# Tuning a nanobody against a bacterial DUF1508 protein

The starting design is a 115-residue nanobody that cannot be placed with confidence on its target, a bacterial DUF1508 domain-containing protein. Nothing here was assayed: every structure and every effect on binding is a model's prediction.

Target sequence: MGKFVITKRSNGEFQFNLKAGNGQTILASEGYSAKSSCESGIESVRKNAQDESKFEKKTSSNGKFHFNLKATNGQIIGTSEMYESTSTRDNGIESVQKNAPDATVEDQS

Starting design: QLQLVESGGGLVQAGGSMRLSCAASRNIYHYYVGWHRQAPGKQRELVAKIFDENTNYADSVKGRFTISRDNTKNTVYLQMNSLKVEDTAVYYCAADHIMSNKYYWGQGTQVTVSS

Folding the sequences together gives this model.
Amino acid sequence: MGKFVITKRSNGEFQFNLKAGNGQTILASEGYSAKSSCESGIESVRKNAQDESKFEKKTSSNGKFHFNLKATNGQIIGTSEMYESTSTRDNGIESVQKNAPDATVEDQS
Amino acid sequence: QLQLVESGGGLVQAGGSMRLSCAASRNIYHYYVGWHRQAPGKQRELVAKIFDENTNYADSVKGRFTISRDNTKNTVYLQMNSLKVEDTAVYYCAADHIMSNKYYWGQGTQVTVSS
Repeated sequence: MGKFVITKRSNGEFQFNLKAGNGQTILASEGYSAKSSCESGIESVRKNAQDESKFEKKTSSNGKFHFNLKATNGQIIGTSEMYESTSTRDNGIESVQKNAPDATVEDQS
Repeated sequence: QLQLVESGGGLVQAGGSMRLSCAASRNIYHYYVGWHRQAPGKQRELVAKIFDENTNYADSVKGRFTISRDNTKNTVYLQMNSLKVEDTAVYYCAADHIMSNKYYWGQGTQVTVSS
């Protein structure tokens, strides 16, 4: 059972994390100044996660792999953890696609 | 530990320009990096932040300030144009790790805009 968890970061901004059923964080948002913006970001993730073309695959400067999920306007709405291989990174994309549409929201802020 | 060192502040006339630099002690690829400012007697406020290609600006600086980064130097810049007396503040660089609650501040650099 996947869930979005909203937390308040030490700088006062709101952030959501999408967690898979095993509790792993599979997508993290930027910080938002308002909770309503964070909630809108969650809805954007639900919508855009269903479109494979919205996932941007990346190799970081340290040779690890990750991905970004983008909205239609090209803005990054979430980013993954760092993975050791492209295979595990691609499994992470699939996990976001499966979990995001129906994940519940847990407000821990 | 990530260390952030700001530079480039000083005195400038209103209407002028100034560029601040935030040098990181190591790679900041997985960080949101932002500039905040605190004027005397005011609360610290976010001015601009950058992650990858995404930039965000406070309304008070849109069109005048530009945040950018140079990955080869682990450095984030704030280009400040059309400066106003109201922009006078200590400017701080901050780095916020995307997957953790690790948040780092620089020591700040003073920007003074005279009329």

Numbering runs sequentially along each chain, not by an antibody scheme, and residues belong to the binder unless marked as the target's. Each step mutates the working design, the best variant so far.

## 1. Phe51→Val

Problem: What's the likely effect of Phe51→Val in CDR2?

Solution: Likely no real change, so Phe51 stays. Valine replaces an aromatic ring with a small branched group, but neither version docks reliably, leaving no contacts to compare.

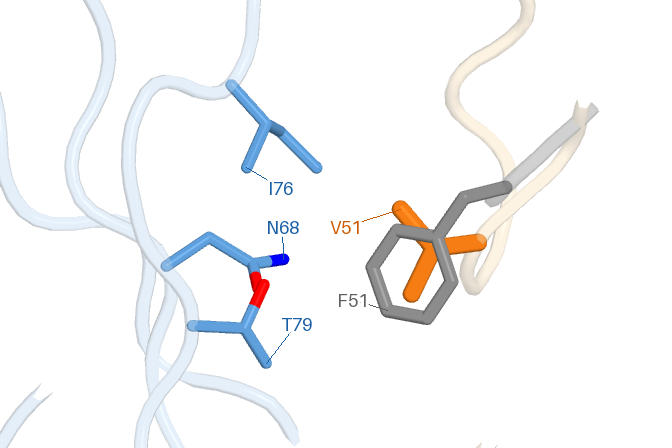
Phe51→Val, with the old side chain in gray, the new in orange, and target Asn68, Ile76 and Thr79 in blue. Only one of the repeated predictions is pictured each time, with dashes for its possible hydrogen bonds; the description keeps to bonds found in a majority of the models.

## 2. Ser100→Ala

Problem: Does Ser100→Ala in CDR3 gain or lose affinity?

Solution: Neither; predicted affinity is about the same, and Ser100 remains. Serine's placement is uncertain, while alanine, which lacks its hydroxyl, makes no consistent contact with the target.

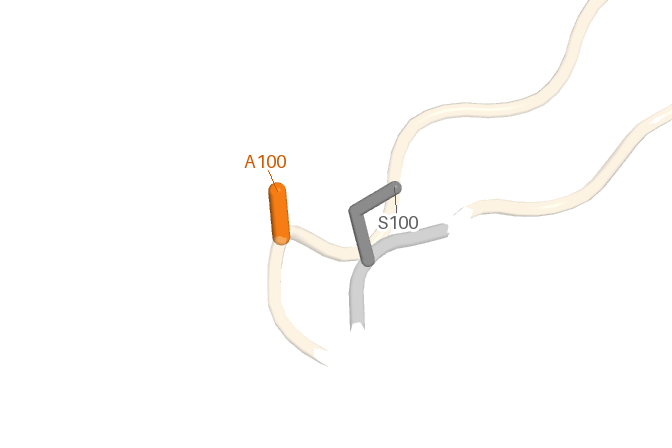
Ser100→Ala, with no target residue near enough to draw.

## 3. Asp96→Glu

Problem: Would Asp96→Glu in CDR3 bind more tightly or more loosely than the working design?

Solution: More loosely, the model predicts, so Asp96 stays. Glutamate carries the same charge one carbon farther out. With neither version reliably placed, contacts cannot explain the loss.

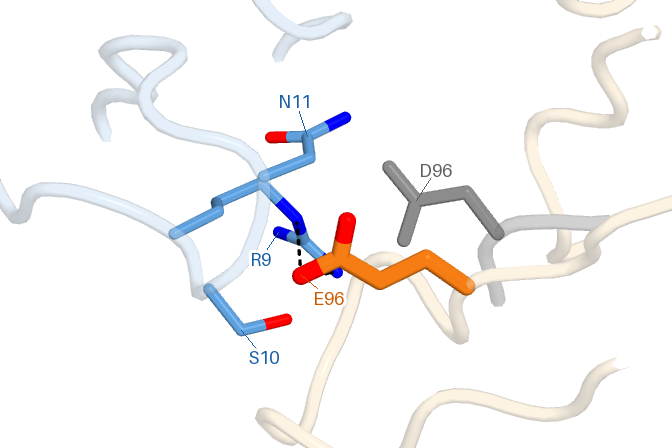
Asp96→Glu beside target Arg9, Ser10 and Asn11.

## 4. Tyr103→Asp

Problem: True or false: Tyr103→Asp in CDR3 would outperform the working design.

Solution: True, by a large predicted margin, and Asp103 is carried forward. The previously unsettled binder now takes a defined pose, with Asp103 hydrogen-bonding to target Ser10. A small acid may suit this polar patch, next to target Arg9, better than a bulky ring.

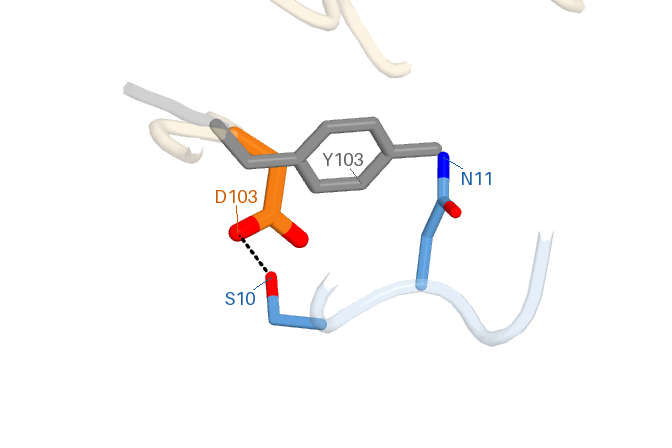
Tyr103→Asp beside target Ser10 and Asn11.

## 5. Asn54→Gly

Problem: What's the likely effect of Asn54→Gly in CDR2?

Solution: Likely a large loss in binding, so Asn54 stays. Asparagine hydrogen-bonds to target Glu30 and the backbone of target Ile76, and rests against target Gln75 and Ile76. Glycine has no side chain to offer, and the pose becomes uncertain, suggesting that Asn54 anchors this loop.

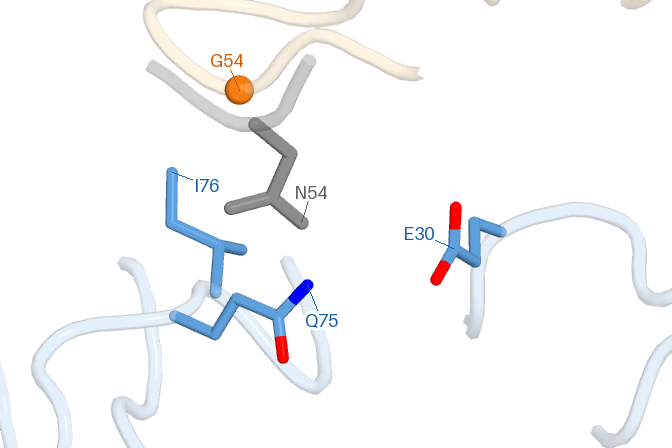
Asn54→Gly with target Glu30, Gln75 and Ile76.

## 6. Asp52→Lys

Problem: Tell me whether Asp52→Lys in CDR2 gains or loses affinity.

Solution: It loses predicted affinity and is set aside. Although close to the like charge of target Glu56, Asp52 forms a salt bridge with target Lys58 and a hydrogen bond with target Asn68. Lysine gives up both, instead touching target Asn68 and Ile76 and hydrogen-bonding to target Thr79. Tyr29 and His30 also lose contacts. Reversing the charge near target Lys58 probably costs more than the new contacts repay.

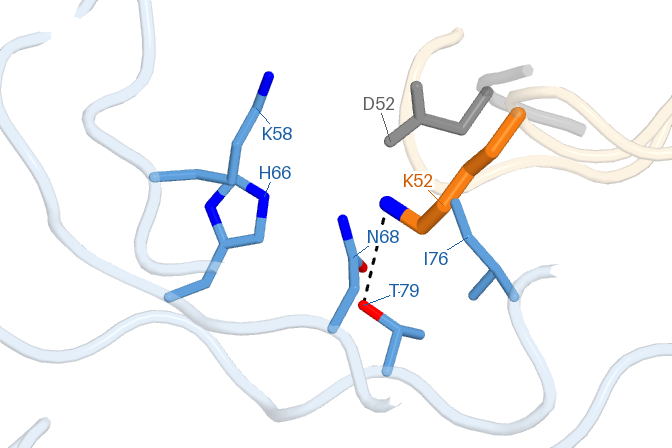
Asp52→Lys with target Lys58, Asn68, Ile76 and Thr79.

## 7. Phe51→Tyr

Problem: Would Phe51→Tyr in CDR2 tighten or loosen binding?

Solution: It is expected to loosen it greatly, so Phe51 remains. Phenylalanine lies against target Glu30 and Thr79; tyrosine keeps only the latter contact, and Met99 comes away from target Ala28 and Ser80. The site may have no room for an added hydroxyl.

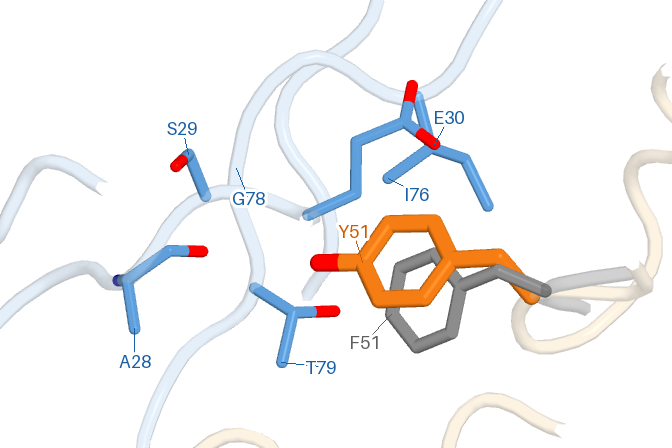
Phe51→Tyr among target Ala28, Glu30, Ile76 and Thr79.

## 8. Asn56→Lys

Problem: True or false: Asn56→Lys in CDR2 would beat the working design.

Solution: False; it is predicted to underperform badly, and Asn56 stays. Asparagine only grazes target Glu30, whereas lysine forms a salt bridge with it. However, the binder's Tyr32 loses its hydrogen bonds to target Arg9, Asn11 and Glu13, and Asp96 nears the like charge of target Glu13. One attractive pair seems to pull the wider interface out of register.

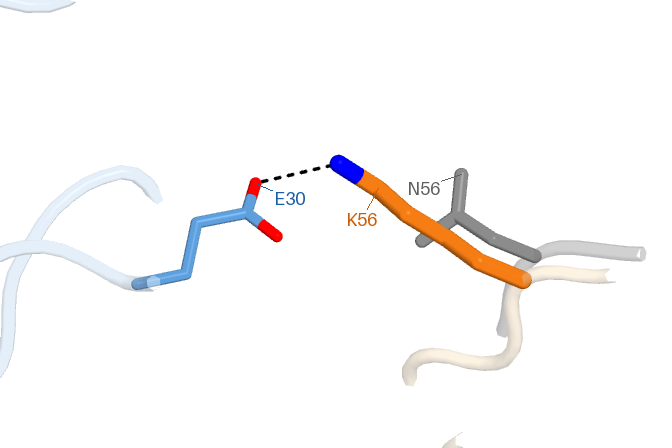
Asn56→Lys beside target Glu30.

## 9. Glu53→Tyr

Problem: What's the likely effect of Glu53→Tyr in CDR2?

Solution: Likely a gain in binding, and Tyr53 joins the working design. Glutamate pairs with target Lys70 but sits near the acidic target Glu56. Tyrosine hydrogen-bonds to that acid and packs against both it and target Ile76. Relieved repulsion and added packing plausibly outweigh losing the salt bridge and Asp52's bond to target Asn68.

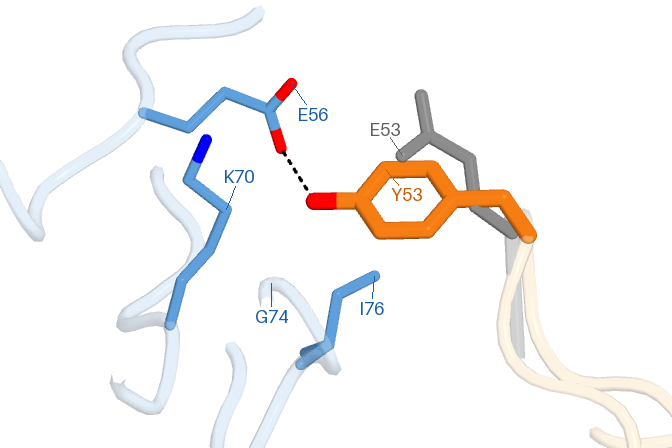
Glu53→Tyr with target Glu56, Lys70 and Ile76.

## 10. Asn101→His

Problem: Does Asn101→His in CDR3 gain or lose affinity?

Solution: It loses a great deal in the model, so Asn101 stays. Asparagine hydrogen-bonds to the side chain and backbone of target Ser10, while histidine merely brushes target Thr7 and Gln15. The binder's Tyr32 trades its bonds to target Asn11 and Glu13 for backbone ones, and Lys49 loses its salt bridge to target Glu30. The larger ring apparently shifts the binder.

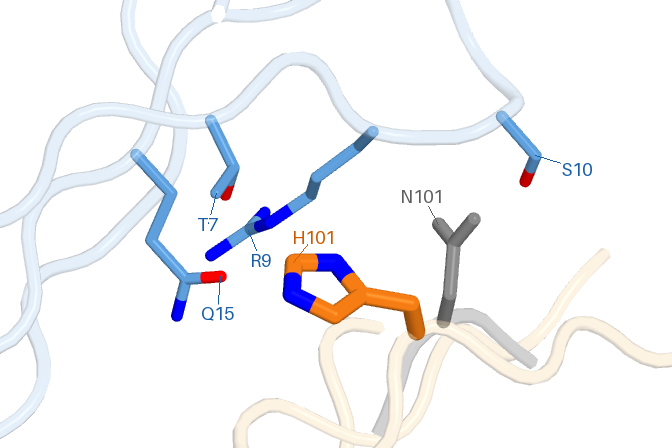
Asn101→His with target Thr7, Arg9, Ser10 and Gln15.

## 11. Tyr29→Phe

Problem: Would Tyr29→Phe in CDR1 bind more tightly or more loosely?

Solution: More loosely, by prediction, so Tyr29 is retained. Both rings lie against target Ser60, His66 and Met82, but only tyrosine hydrogen-bonds to target His66. That hydroxyl may help set the pose, since the binder's Tyr32 and Lys49 also lose contacts with target Glu30.

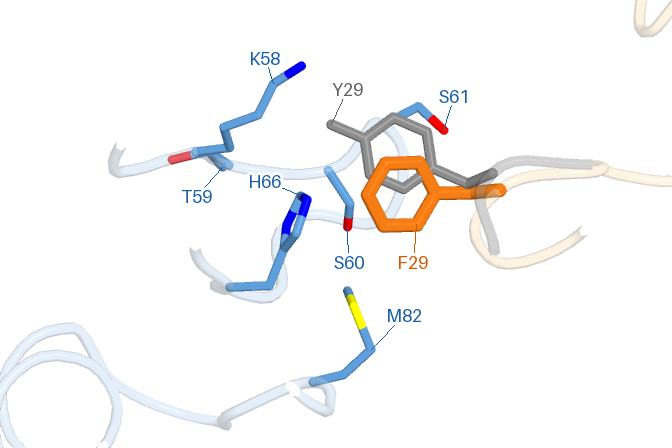
Tyr29→Phe with target Ser60, His66 and Met82.

## 12. Tyr53→Asp

Problem: True or false: Tyr53→Asp in CDR2 would outperform the working design.

Solution: False; computed binding is far weaker, and Tyr53 stays. Aspartate gives up the hydrogen bond to target Glu56 and the ring's packing, and puts a negative charge beside that acid. Asn54 and Asn101 also lose hydrogen bonds. Both acids tried here trail tyrosine, consistent with repulsion from target Glu56.

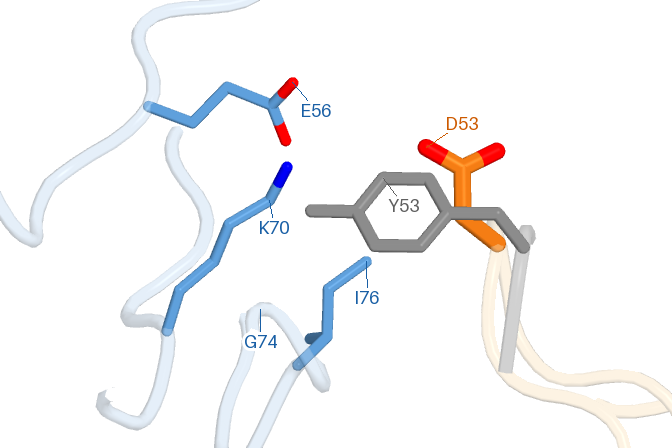
Tyr53→Asp with target Glu56, Lys70 and Ile76.

## 13. Tyr32→His

Problem: What's the likely effect of Tyr32→His in CDR1?

Solution: Likely a large loss in binding, so tyrosine remains. It hydrogen-bonds to target Arg9, Asn11 and Glu13 while leaning on target Arg9, Glu30 and Gly31. With histidine, no dependable pose emerges. The shorter side chain probably cannot span these two stretches of the target.

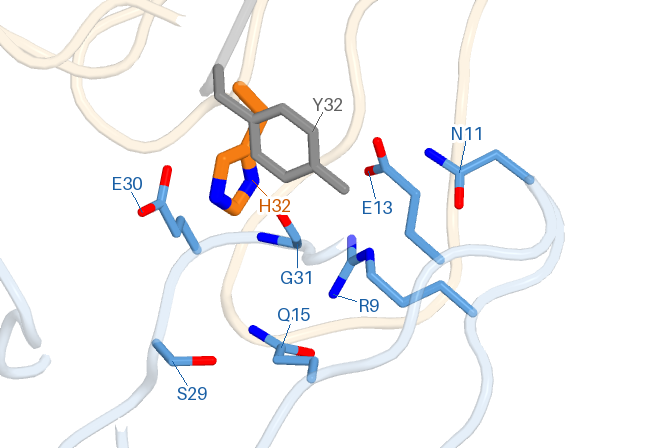
Tyr32→His among target Arg9, Asn11, Glu13, Glu30 and Gly31.

## 14. Asp103→Tyr

Problem: Tell me whether Asp103→Tyr in CDR3 gains or loses affinity.

Solution: Predicted affinity falls sharply, and Asp103 stays. In this working design, aspartate only skims target Ser10. Tyrosine settles against target Asn11, and although Asp96 gains a salt bridge to target Arg9, the binder's Tyr32 loses its bonds to target Arg9, Asn11 and Glu13. The harm seems indirect, with the ring disturbing a neighbouring network.

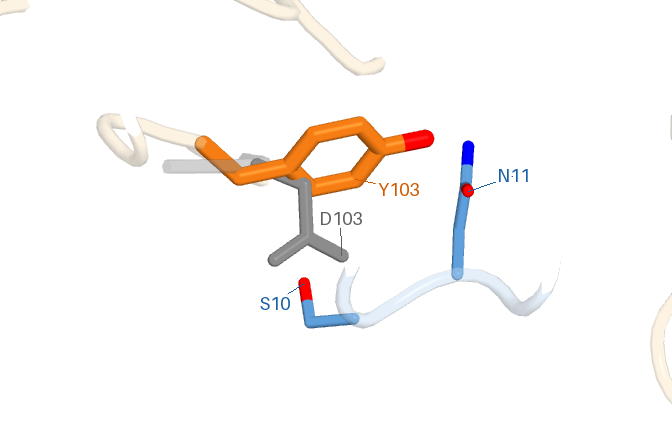
Asp103→Tyr beside target Ser10 and Asn11.

## 15. Phe51→Arg

Problem: Would Phe51→Arg in CDR2 hold the target more tightly or more loosely?

Solution: Far more loosely, the model predicts, so Phe51 stays. Its ring nestles against target Glu30, Ile76 and Thr79, whereas the arginine variant cannot be placed reliably. Despite the nearby acid, this spot appears to prefer a nonpolar group. Valine's earlier tie says little, as it came before the binder had a settled pose.

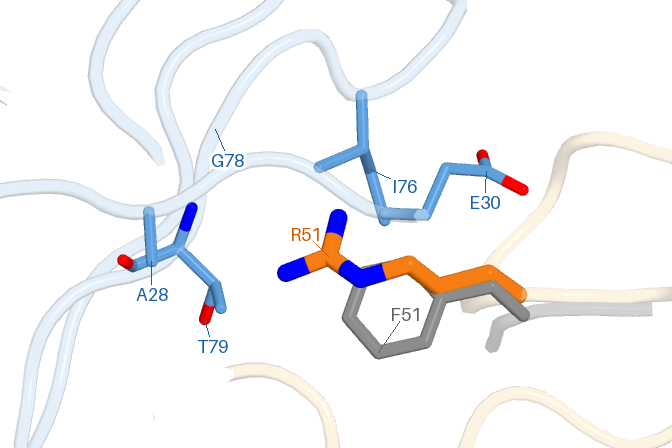
Phe51→Arg, laid onto the earlier design's pose, with target Glu30, Ile76 and Thr79.

## 16. Asp96→Ser

Problem: True or false: Asp96→Ser in CDR3 would beat the working design.

Solution: True, it is predicted to bind better, and Ser96 is carried forward. Both residues hydrogen-bond to target Asn11. With serine, target Arg9 gains a salt bridge with Asp103 and a bond to the backbone of Lys102, while Asn101's bonds to target Ser10 and Lys49's bridge to target Glu13 disappear. Removing a negative charge may let the loop settle around target Arg9, which also fits glutamate's failure to help here.

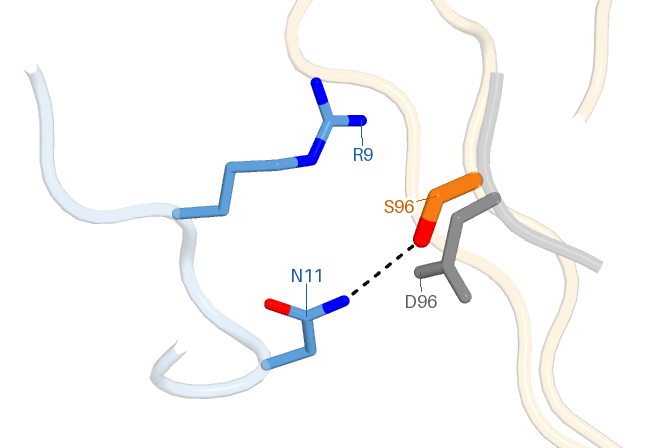
Asp96→Ser beside target Arg9 and Asn11.

## 17. Lys49→Gly

Problem: What's the likely effect of Lys49→Gly in CDR2?

Solution: Likely a steep loss in binding, so Lys49 stays. Lysine forms a salt bridge with target Glu30 and hydrogen-bonds to the backbone of target Gly31. Glycine removes both the reach and the charge, and the pose becomes doubtful, suggesting that this link helps hold the binder in place.

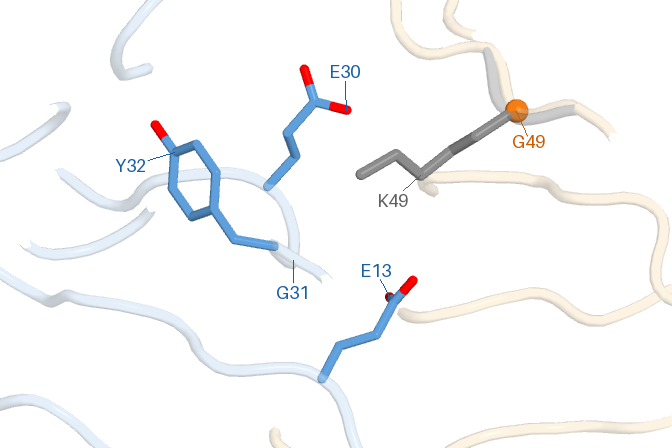
Lys49→Gly, laid onto the earlier design's pose, with target Glu13, Glu30 and Gly31.

## 18. Tyr32→Arg

Problem: Does Tyr32→Arg in CDR1 gain or lose affinity?

Solution: It loses heavily in the prediction, and tyrosine is kept. Tyrosine hydrogen-bonds to target Asn11, Glu13 and the Gly31 backbone. Arginine instead reaches target Gln15 and the backbone of target Ser29, bringing its positive charge close to target Arg9. Lys49 and Asn54 also lose their links to target Glu30. Repulsion and the missing ring probably both contribute.

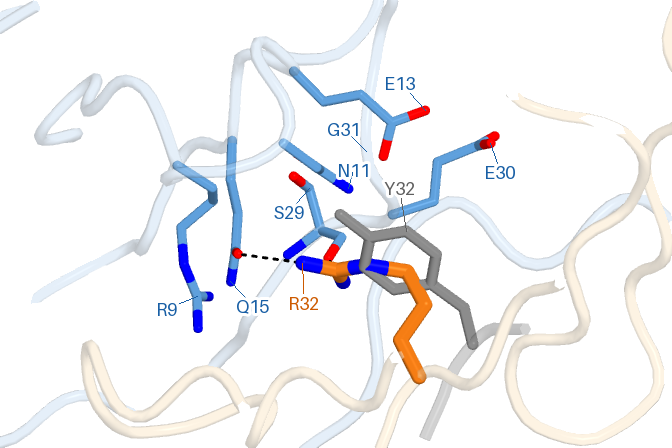
Tyr32→Arg among target Arg9, Asn11, Glu13, Gln15 and Ser29.

## 19. Asp103→Tyr

Problem: With Ser96 now in place, would Asp103→Tyr bind more tightly or more loosely?

Solution: Much more loosely, as modelled, so Asp103 stays. Aspartate now forms a salt bridge with target Arg9 and a hydrogen bond with target Ser10. Tyrosine hydrogen-bonds to target Arg9 and Asn11, but the binder's Tyr32 loses its own bond to that asparagine, and Lys49 switches from target Glu30 to target Glu13. Again, the ring appears to make contacts at the expense of more valuable ones.

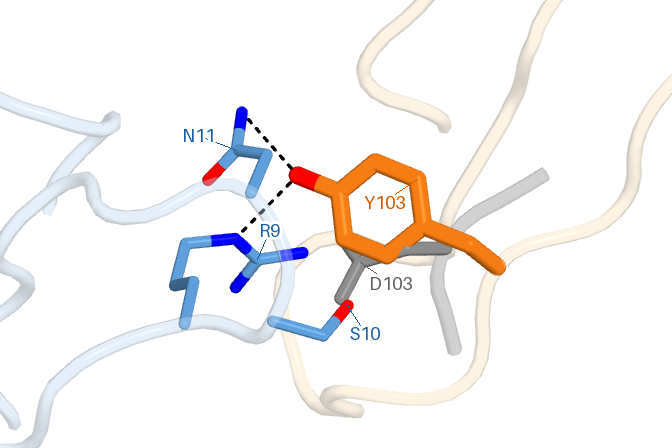
Asp103→Tyr with target Arg9, Ser10 and Asn11.

## The final design and what the target wants

The best design of the series carries Glu53→Tyr, Asp96→Ser and Tyr103→Asp. It is predicted to bind far better than the start, with a confidently modelled interface.

Final design: QLQLVESGGGLVQAGGSMRLSCAASRNIYHYYVGWHRQAPGKQRELVAKIFDYNTNYADSVKGRFTISRDNTKNTVYLQMNSLKVEDTAVYYCAASHIMSNKDYWGQGTQVTVSS

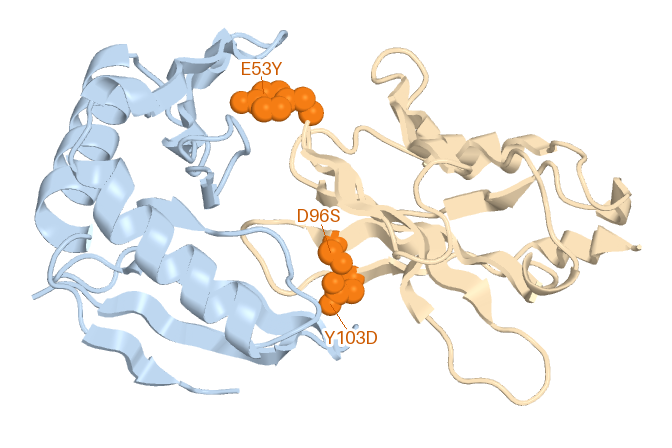
The final complex, with the target pale blue, the binder pale orange and the side chains that differ from the start as orange spheres.

At the centre of the interface, the predictions favor a tyrosine at binder position 32 to span target Asn11, Glu13 and Gly31, with lysine at 49 and asparagine at 54 holding target Glu30. Around target Ile76, they favor a nonpolar phenylalanine at 51, an acid at 52 facing target Lys58, and a tyrosine at 53 that can hydrogen-bond to target Glu56. Tyrosine at 29 supplies a hydroxyl for target His66. In CDR3, compact polar residues suit the target's Arg9 to Asn11 stretch: neutral serine at 96, asparagine at 101 and aspartate at 103.

The predictions argue against acids at 53 and 96, positive charges at 32, 51, 52 and 56, histidine at 32 or 101, tyrosine at 51 or 103, and glycine at 49 or 54. Above all, they favor preserving the network around the binder's Tyr32 and Lys49 over adding a salt bridge or hydrogen bond that disturbs it.